The target was the ArnR1-like winged helix-turn-helix domain-containing protein from Candidatus Methanomassiliicoccus intestinalis.

Target sequence: MTETYFDRLVKDVLLVINNHPGCCSYTDLLDYAGSKNISEGGLGSVLSHLSLMEFVTVSEKTVYKITAKGTMHLRKCRALPDNQTKLDFLEGL

Starting nanobody, numbered sequentially along the chain: EVQLQASGGGFVQPGGSLRLSCAASGSTPLPNAVGWFRQAPGKEREFVSAIIEFGGVYSYYADSVKGRFTISRDNSKNTVYLQMNSLRAEDTATYYCAPLNPFLPGGRYSYWGQGTQVTVSS

Predicted complex (target, then binder):
Amino acid sequence: MTETYFDRLVKDVLLVINNHPGCCSYTDLLDYAGSKNISEGGLGSVLSHLSLMEFVTVSEKTVYKITAKGTMHLRKCRALPDNQTKLDFLEGL
Amino acid sequence: EVQLQASGGGFVQPGGSLRLSCAASGSTPLPNAVGWFRQAPGKEREFVSAIIEFGGVYSYYADSVKGRFTISRDNSKNTVYLQMNSLRAEDTATYYCAPLNPFLPGGRYSYWGQGTQVTVSS
Repeated sequence: MTETYFDRLVKDVLLVINNHPGCCSYTDLLDYAGSKNISEGGLGSVLSHLSLMEFVTVSEKTVYKITAKGTMHLRKCRALPDNQTKLDFLEGL
Repeated sequence: EVQLQASGGGFVQPGGSLRLSCAASGSTPLPNAVGWFRQAPGKEREFVSAIIEFGGVYSYYADSVKGRFTISRDNSKNTVYLQMNSLRAEDTATYYCAPLNPFLPGGRYSYWGQGTQVTVSS
């Protein structure tokens, strides 16, 4: 199956959440989206997808946390962590 | 924020069907991500179905309605539909549609409008 742009964004955002366990807020994700020229509306669609698929949970303080289903999805996508994105995220926070 | 209006509810017998419509007021384009929610008397509002259009079309269903309900979008009519088949008494509720927000299912920030009543009774 050919990966769509949306599927790539979903994978990338989910990986960011995975690589920032317990402390990936909506504000952090907005900053990430800005750095990749993703609109706030586009980020909203991706985050809604992640929640609807139960790949993430969101707290009352808008902190996102990956679930077991989310990590399984990353493995099924054959997603290798983007080491540069992981390093950039850790250094940028 | 775009306000959406649900319509098409009614009274139906168990096993029957209804199609709900969700439209934006005027000529405002529908948002890419639209959800259906319902609230029965004395219960919390719950997620029913959603559709996201982003390069492709992605449809989502609560387990309780999967296989019985079908969400669709017709851009030429600027409308999202919820086809409800094999209706049961537990489907009785006021149904609302709204733009999805990133805080699903815990979001309470969207204006819900009046909704449309679906009543399933013998």

Every structure and binding outcome here was a computed prediction, not a measurement.

In the Y58H variant, predicted recognition of the target improved over the starting design. In the binder's CDR2, Y58 had hydrogen-bonded to target T4 and rested against target F6. Histidine kept only the F6 contact, while binder L100 gained one with target L52. The hydrogen bond was apparently dispensable, and the smaller ring may have let the binder settle more closely. This variant became the baseline.

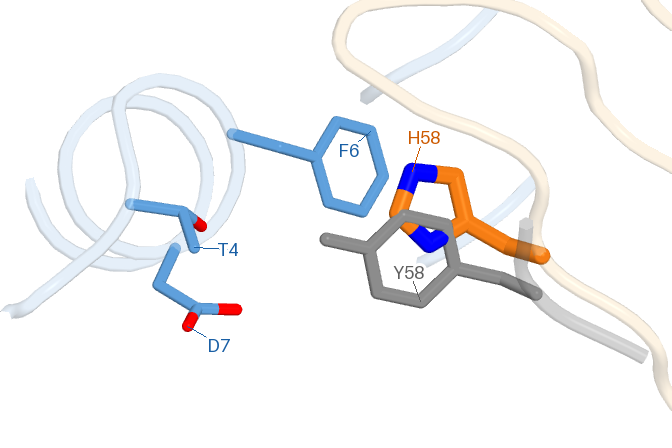
Y58H beside target T4, F6 and D7, with the old side chain in gray, the new one in orange and target residues in blue. Only one of the repeated predictions is pictured each time, with dashes for its possible hydrogen bonds; a bond that most other predictions lack is treated as absent in the text.

The predicted effect of G55V on binding, judged against the baseline, was neutral. The CDR2 glycine had only grazed target F6, whereas valine lay against both Y5 and F6. However, binder F54 lost target Y5 and binder L100 lost target L52, so gains and losses may have cancelled. G55 stayed.

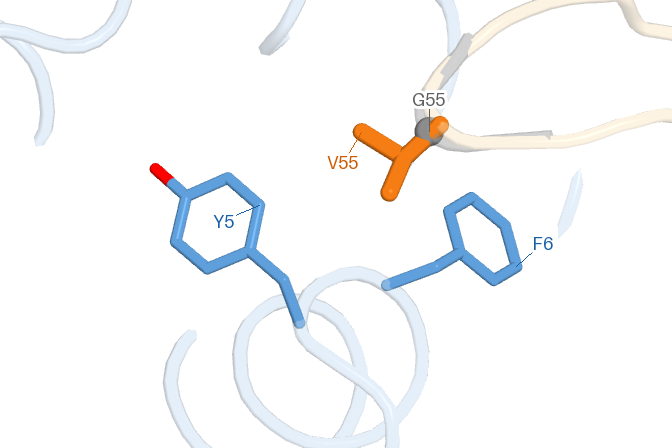
G55V with target Y5 and F6.

For F54M, the predicted outcome was a loss of affinity. In CDR2, F54 had nestled among the target's helical residues Y5, F6, L9, G42, S45 and V46. Methionine no longer reached Y5 or L9, and binder I52 and L100 lost touch with target S45 and L52, respectively. A flexible chain probably filled this largely nonpolar site less well than a flat ring, and the swap was dropped.

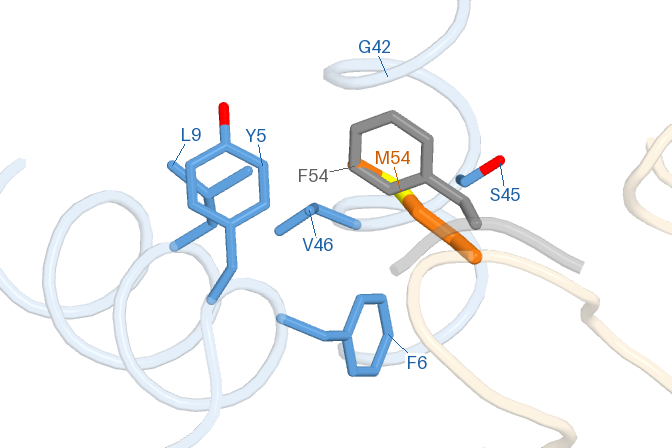
F54M among target Y5, F6, L9, G42, S45 and V46.

When I52L was modeled, it appeared to impair binding. The CDR2 isoleucine had lain along target S45, S48 and H49. Leucine kept S45 and H49 but traded S48 for target F6. Since the two side chains are alike in size and hydrophobicity, the result suggested that shape mattered against this helix. The baseline kept I52.

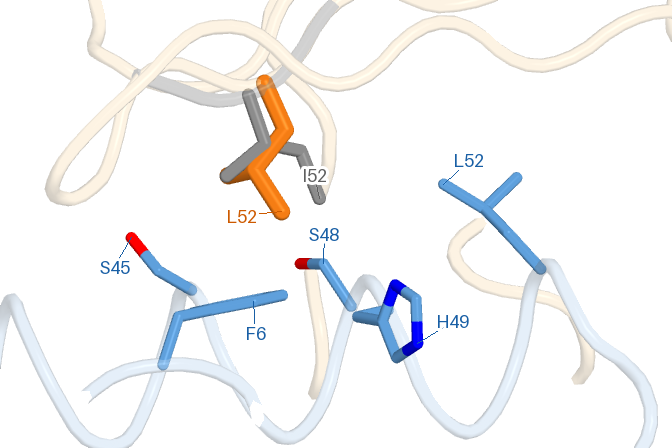
I52L near target F6, S45, S48, H49 and L52.

For the binder carrying F54Y, predicted association with the target was on par with the baseline. Tyrosine held on to target Y5, F6, L9, G42 and S45, losing only V46. The aromatic ring seemed to preserve the fit, with no net benefit from the hydroxyl, and F54 remained.

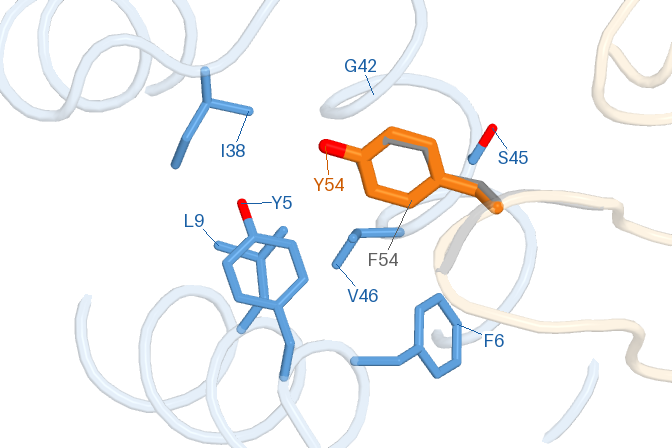
F54Y among target Y5, F6, L9, I38, G42, S45 and V46.

F54V, compared with the baseline, was predicted to reduce affinity sharply. Valine reached only target F6 and S45, giving up Y5, L9, G42 and V46, and binder L100 came away from target L52. Hydrophobicity alone was apparently insufficient when the side chain was too short to span the site. The swap was discarded.

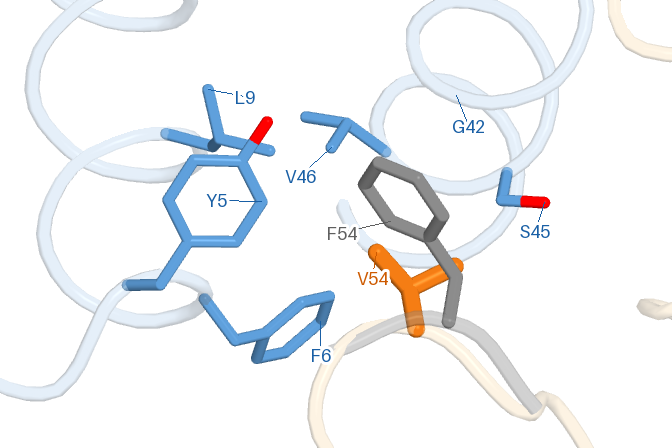
F54V with target Y5, F6, L9, G42, S45 and V46.

In the I52T variant, predicted recognition of the target was far poorer than in the baseline. Isoleucine had touched target S45, S48 and H49, but the threonine variant could not be placed reliably, leaving no new contacts to compare. Threonine branches like isoleucine yet is smaller and polar. Together with I52L, this suggested a need for both isoleucine's shape and its nonpolar bulk, and I52 stayed.

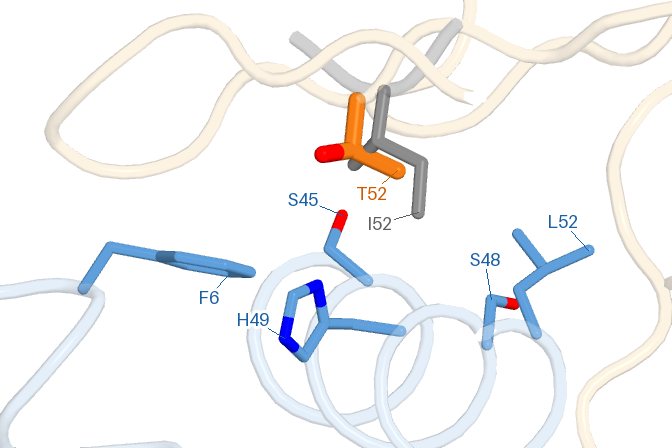
I52T with target F6, S45, S48, H49 and L52.

Judged against the baseline, the computed effect of F103R on binding was an improvement. In CDR3, F103 had leaned on target Y26 and T62. Arginine retained both contacts, adding a salt bridge to target E40 and a backbone hydrogen bond to T62. Binder P105 also met target S59 and E60. Arginine's long stem plausibly replaced the ring's packing while its charged tip found an acidic partner. The swap joined Y58H in the baseline.

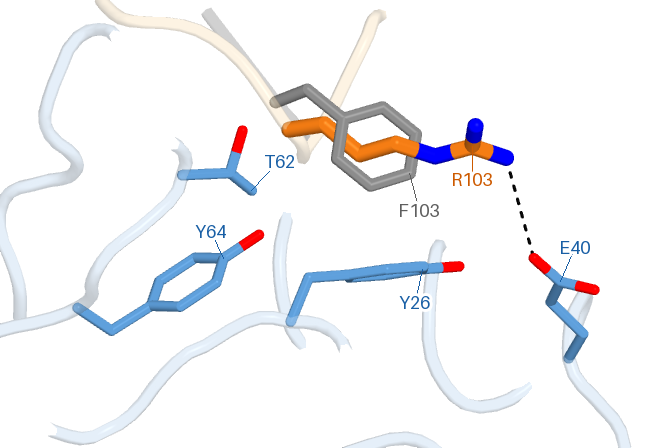
F103R beside target Y26, E40, T62 and Y64.

For F54V on this new baseline, the predicted outcome was a large loss of affinity. Valine again touched only target F6 and S45, forfeiting the ring's contacts with Y5, L9 and G42. The gain in CDR3 did not appear to compensate for an underfilled site at CDR2, and F54 was retained.

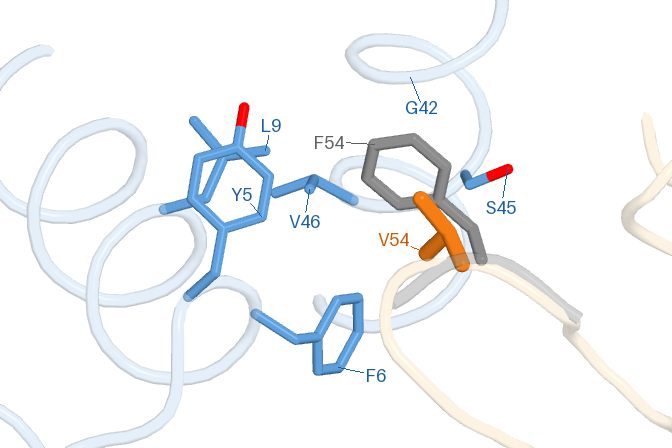
F54V among target Y5, F6, L9, G42, S45 and V46.

Modeled with R103 in place, F54Y appeared to leave binding unaffected. Tyrosine kept target Y5, F6, G42 and S45, although it lost L9 this time. The result again pointed to the aromatic ring as the useful feature. The baseline did not change.

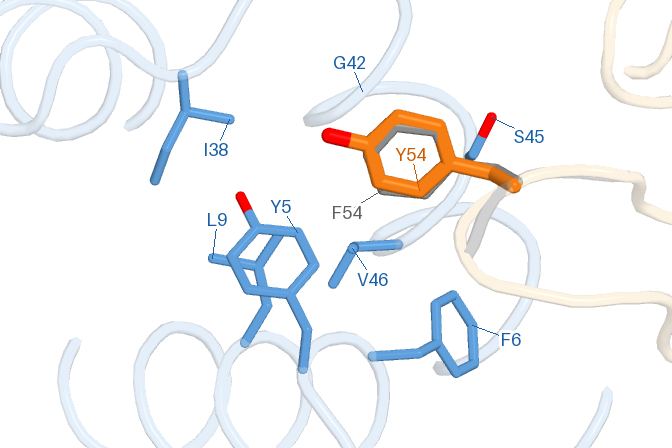
F54Y near target Y5, F6, L9, I38, G42, S45 and V46.

For the binder carrying A50M, predicted association was strongly disfavored relative to the baseline. The small CDR2 alanine had sat directly against target L52. With methionine, no trustworthy bound arrangement emerged, so contacts could not explain the loss. One possibility was that the longer side chain had no room there. A50 was kept.

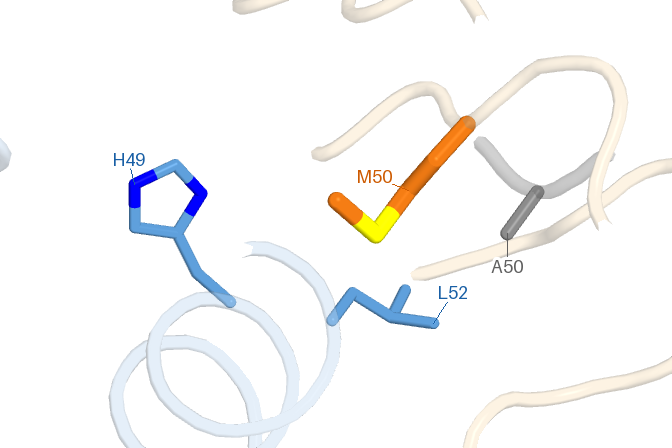
A50M beside target H49 and L52.

E53D, compared with the baseline, was predicted to preserve affinity. Neither acidic residue made a lasting contact with the target from this CDR2 position, which probably explained why shortening the side chain mattered little. The swap was not carried forward.

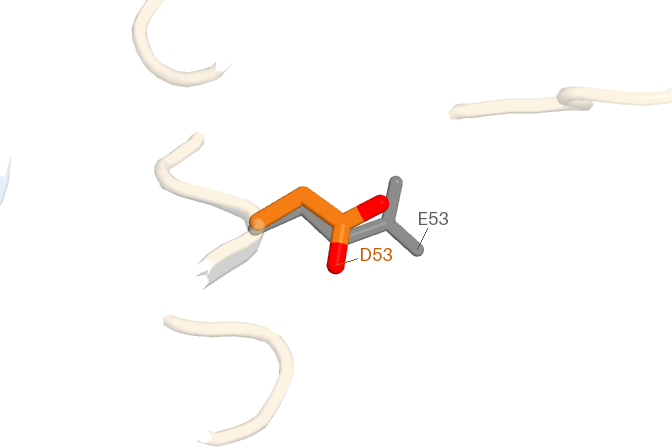
E53D, with no target residue close enough to be drawn.

In the R108S variant, predicted recognition of the target was about equal to that of the baseline. In CDR3, R108 had formed a salt bridge with target E60, whereas serine had no stable partner on the target. The bridge seemed to contribute little, as can happen when water competes for charged groups. R108 stayed.

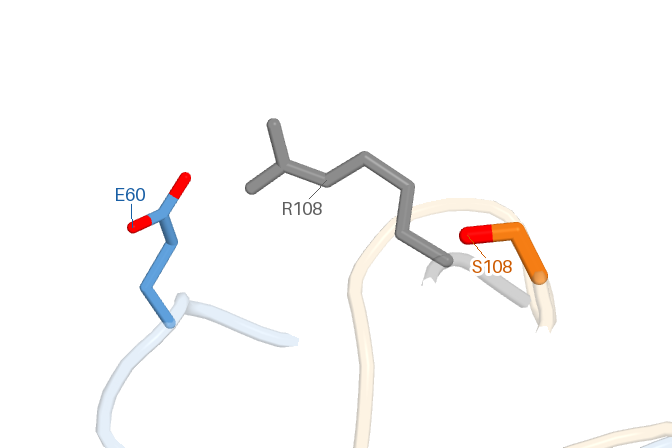
R108S near target E60.

The modeled effect of N32S on binding, judged against the baseline, was neutral. The CDR1 asparagine had only brushed target G41 and S45, while serine formed a hydrogen bond to S45. That bond may simply have replaced one to water, and the swap was not adopted.

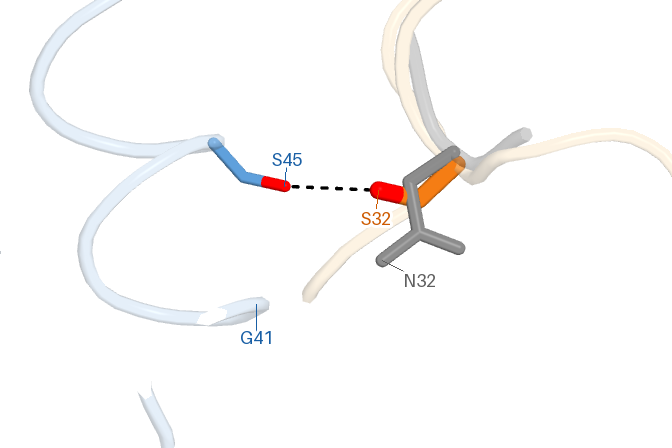
N32S with target G41 and S45.

For G106I, the predicted outcome was a gain of affinity. The CDR3 glycine had made no persistent contact with the target, but isoleucine settled against its helical residues S51 and L52. Binder P102 lost its contact with target L47. Covering more of target L52, a nonpolar side chain already touched by binder A50, probably outweighed that loss. The swap entered the baseline alongside Y58H and F103R.

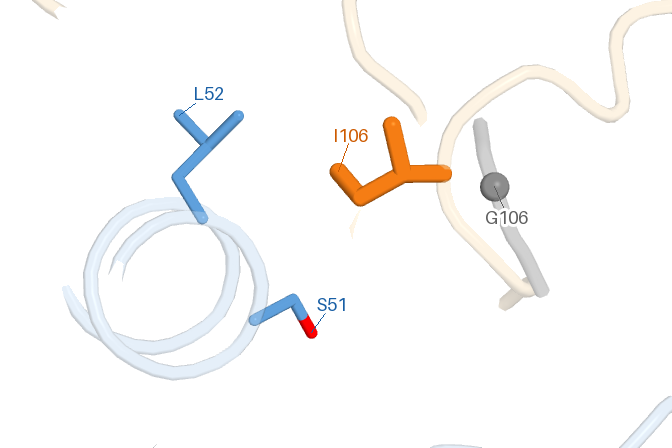
G106I beside target S51 and L52.

When N32T was modeled, it appeared to leave binding unaffected. Asparagine and threonine both merely skimmed target S45. As with serine, this suggested that small polar residues were interchangeable at this edge of the interface. N32 remained.

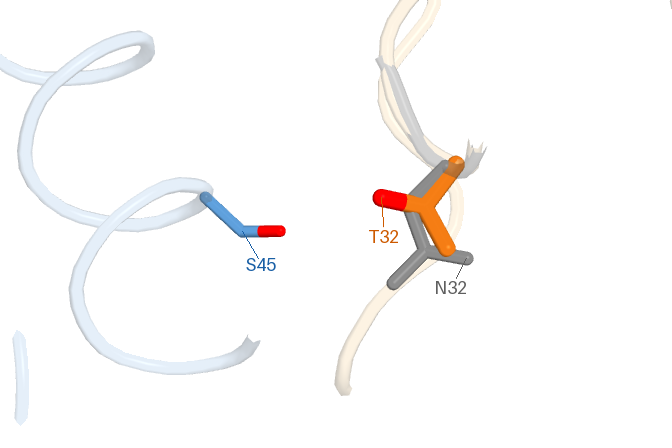
N32T near target S45.

For the binder carrying R108G, predicted association was on par with the baseline. Removing the side chain abolished the salt bridge to target E60 and left no regular contact in its place. This agreed with R108S in suggesting that the bridge was dispensable. The baseline was left as it was.

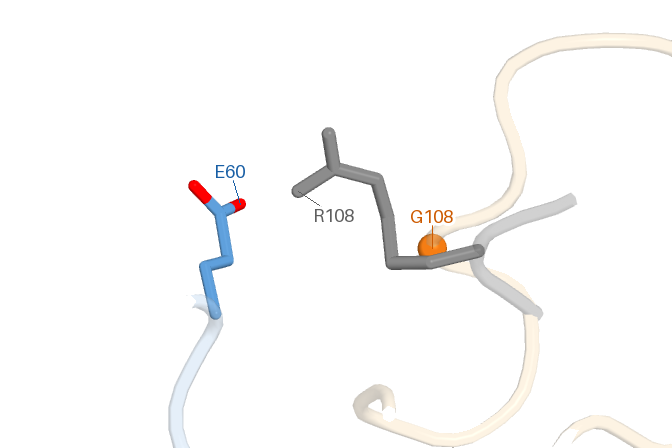
R108G with target E60.

The best design overall carried Y58H, F103R and G106I. It was predicted to bind far better than the starting nanobody, and its interface was modeled with confidence.

Final sequence: EVQLQASGGGFVQPGGSLRLSCAASGSTPLPNAVGWFRQAPGKEREFVSAIIEFGGVHSYYADSVKGRFTISRDNSKNTVYLQMNSLRAEDTATYYCAPLNPRLPIGRYSYWGQGTQVTVSS

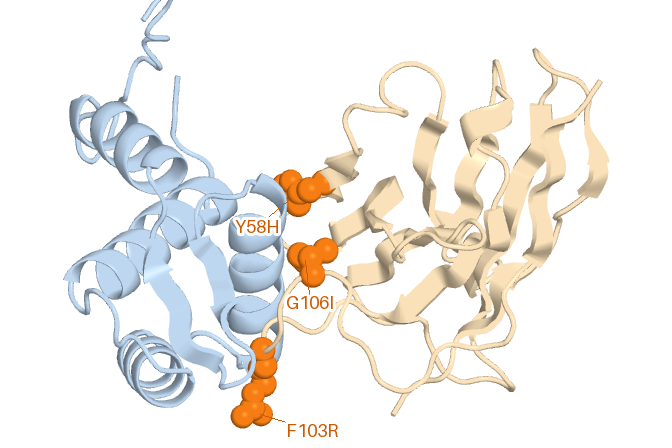
The whole final complex, with the target in pale blue, the binder in pale orange and the side chains from Y58H, F103R and G106I as orange spheres.

Taken together, the predictions favored a binder that fitted closely against the target's helices. Binder position 54 needed an aromatic ring, F or Y, at the site around target F6, G42 and S45. Position 52 did best with isoleucine along target S45, S48 and H49, and position 58 did better with histidine than tyrosine beside target F6. Around target L52, the predictions favored a small alanine at binder position 50 and a nonpolar isoleucine at 106. Binder F47, Y60 and L100 also surrounded that leucine, with Y60 hydrogen-bonding to target H49, but they were never swapped. At binder position 103, arginine was preferred against target Y26 and T62. Its backbone hydrogen bond to T62 persisted in the final model while its salt bridge to target E40 did not, so the benefit could not be assigned to charge alone.

The predictions argued against methionine or valine at binder position 54, leucine or threonine at 52, and methionine at 50. The swaps tried at 32, 53, 55 and 108 made little difference, even when they added a hydrogen bond or removed a salt bridge. Predicted affinity appeared to depend more on side chains of suitable size and shape in the packed center than on single polar contacts at the edge.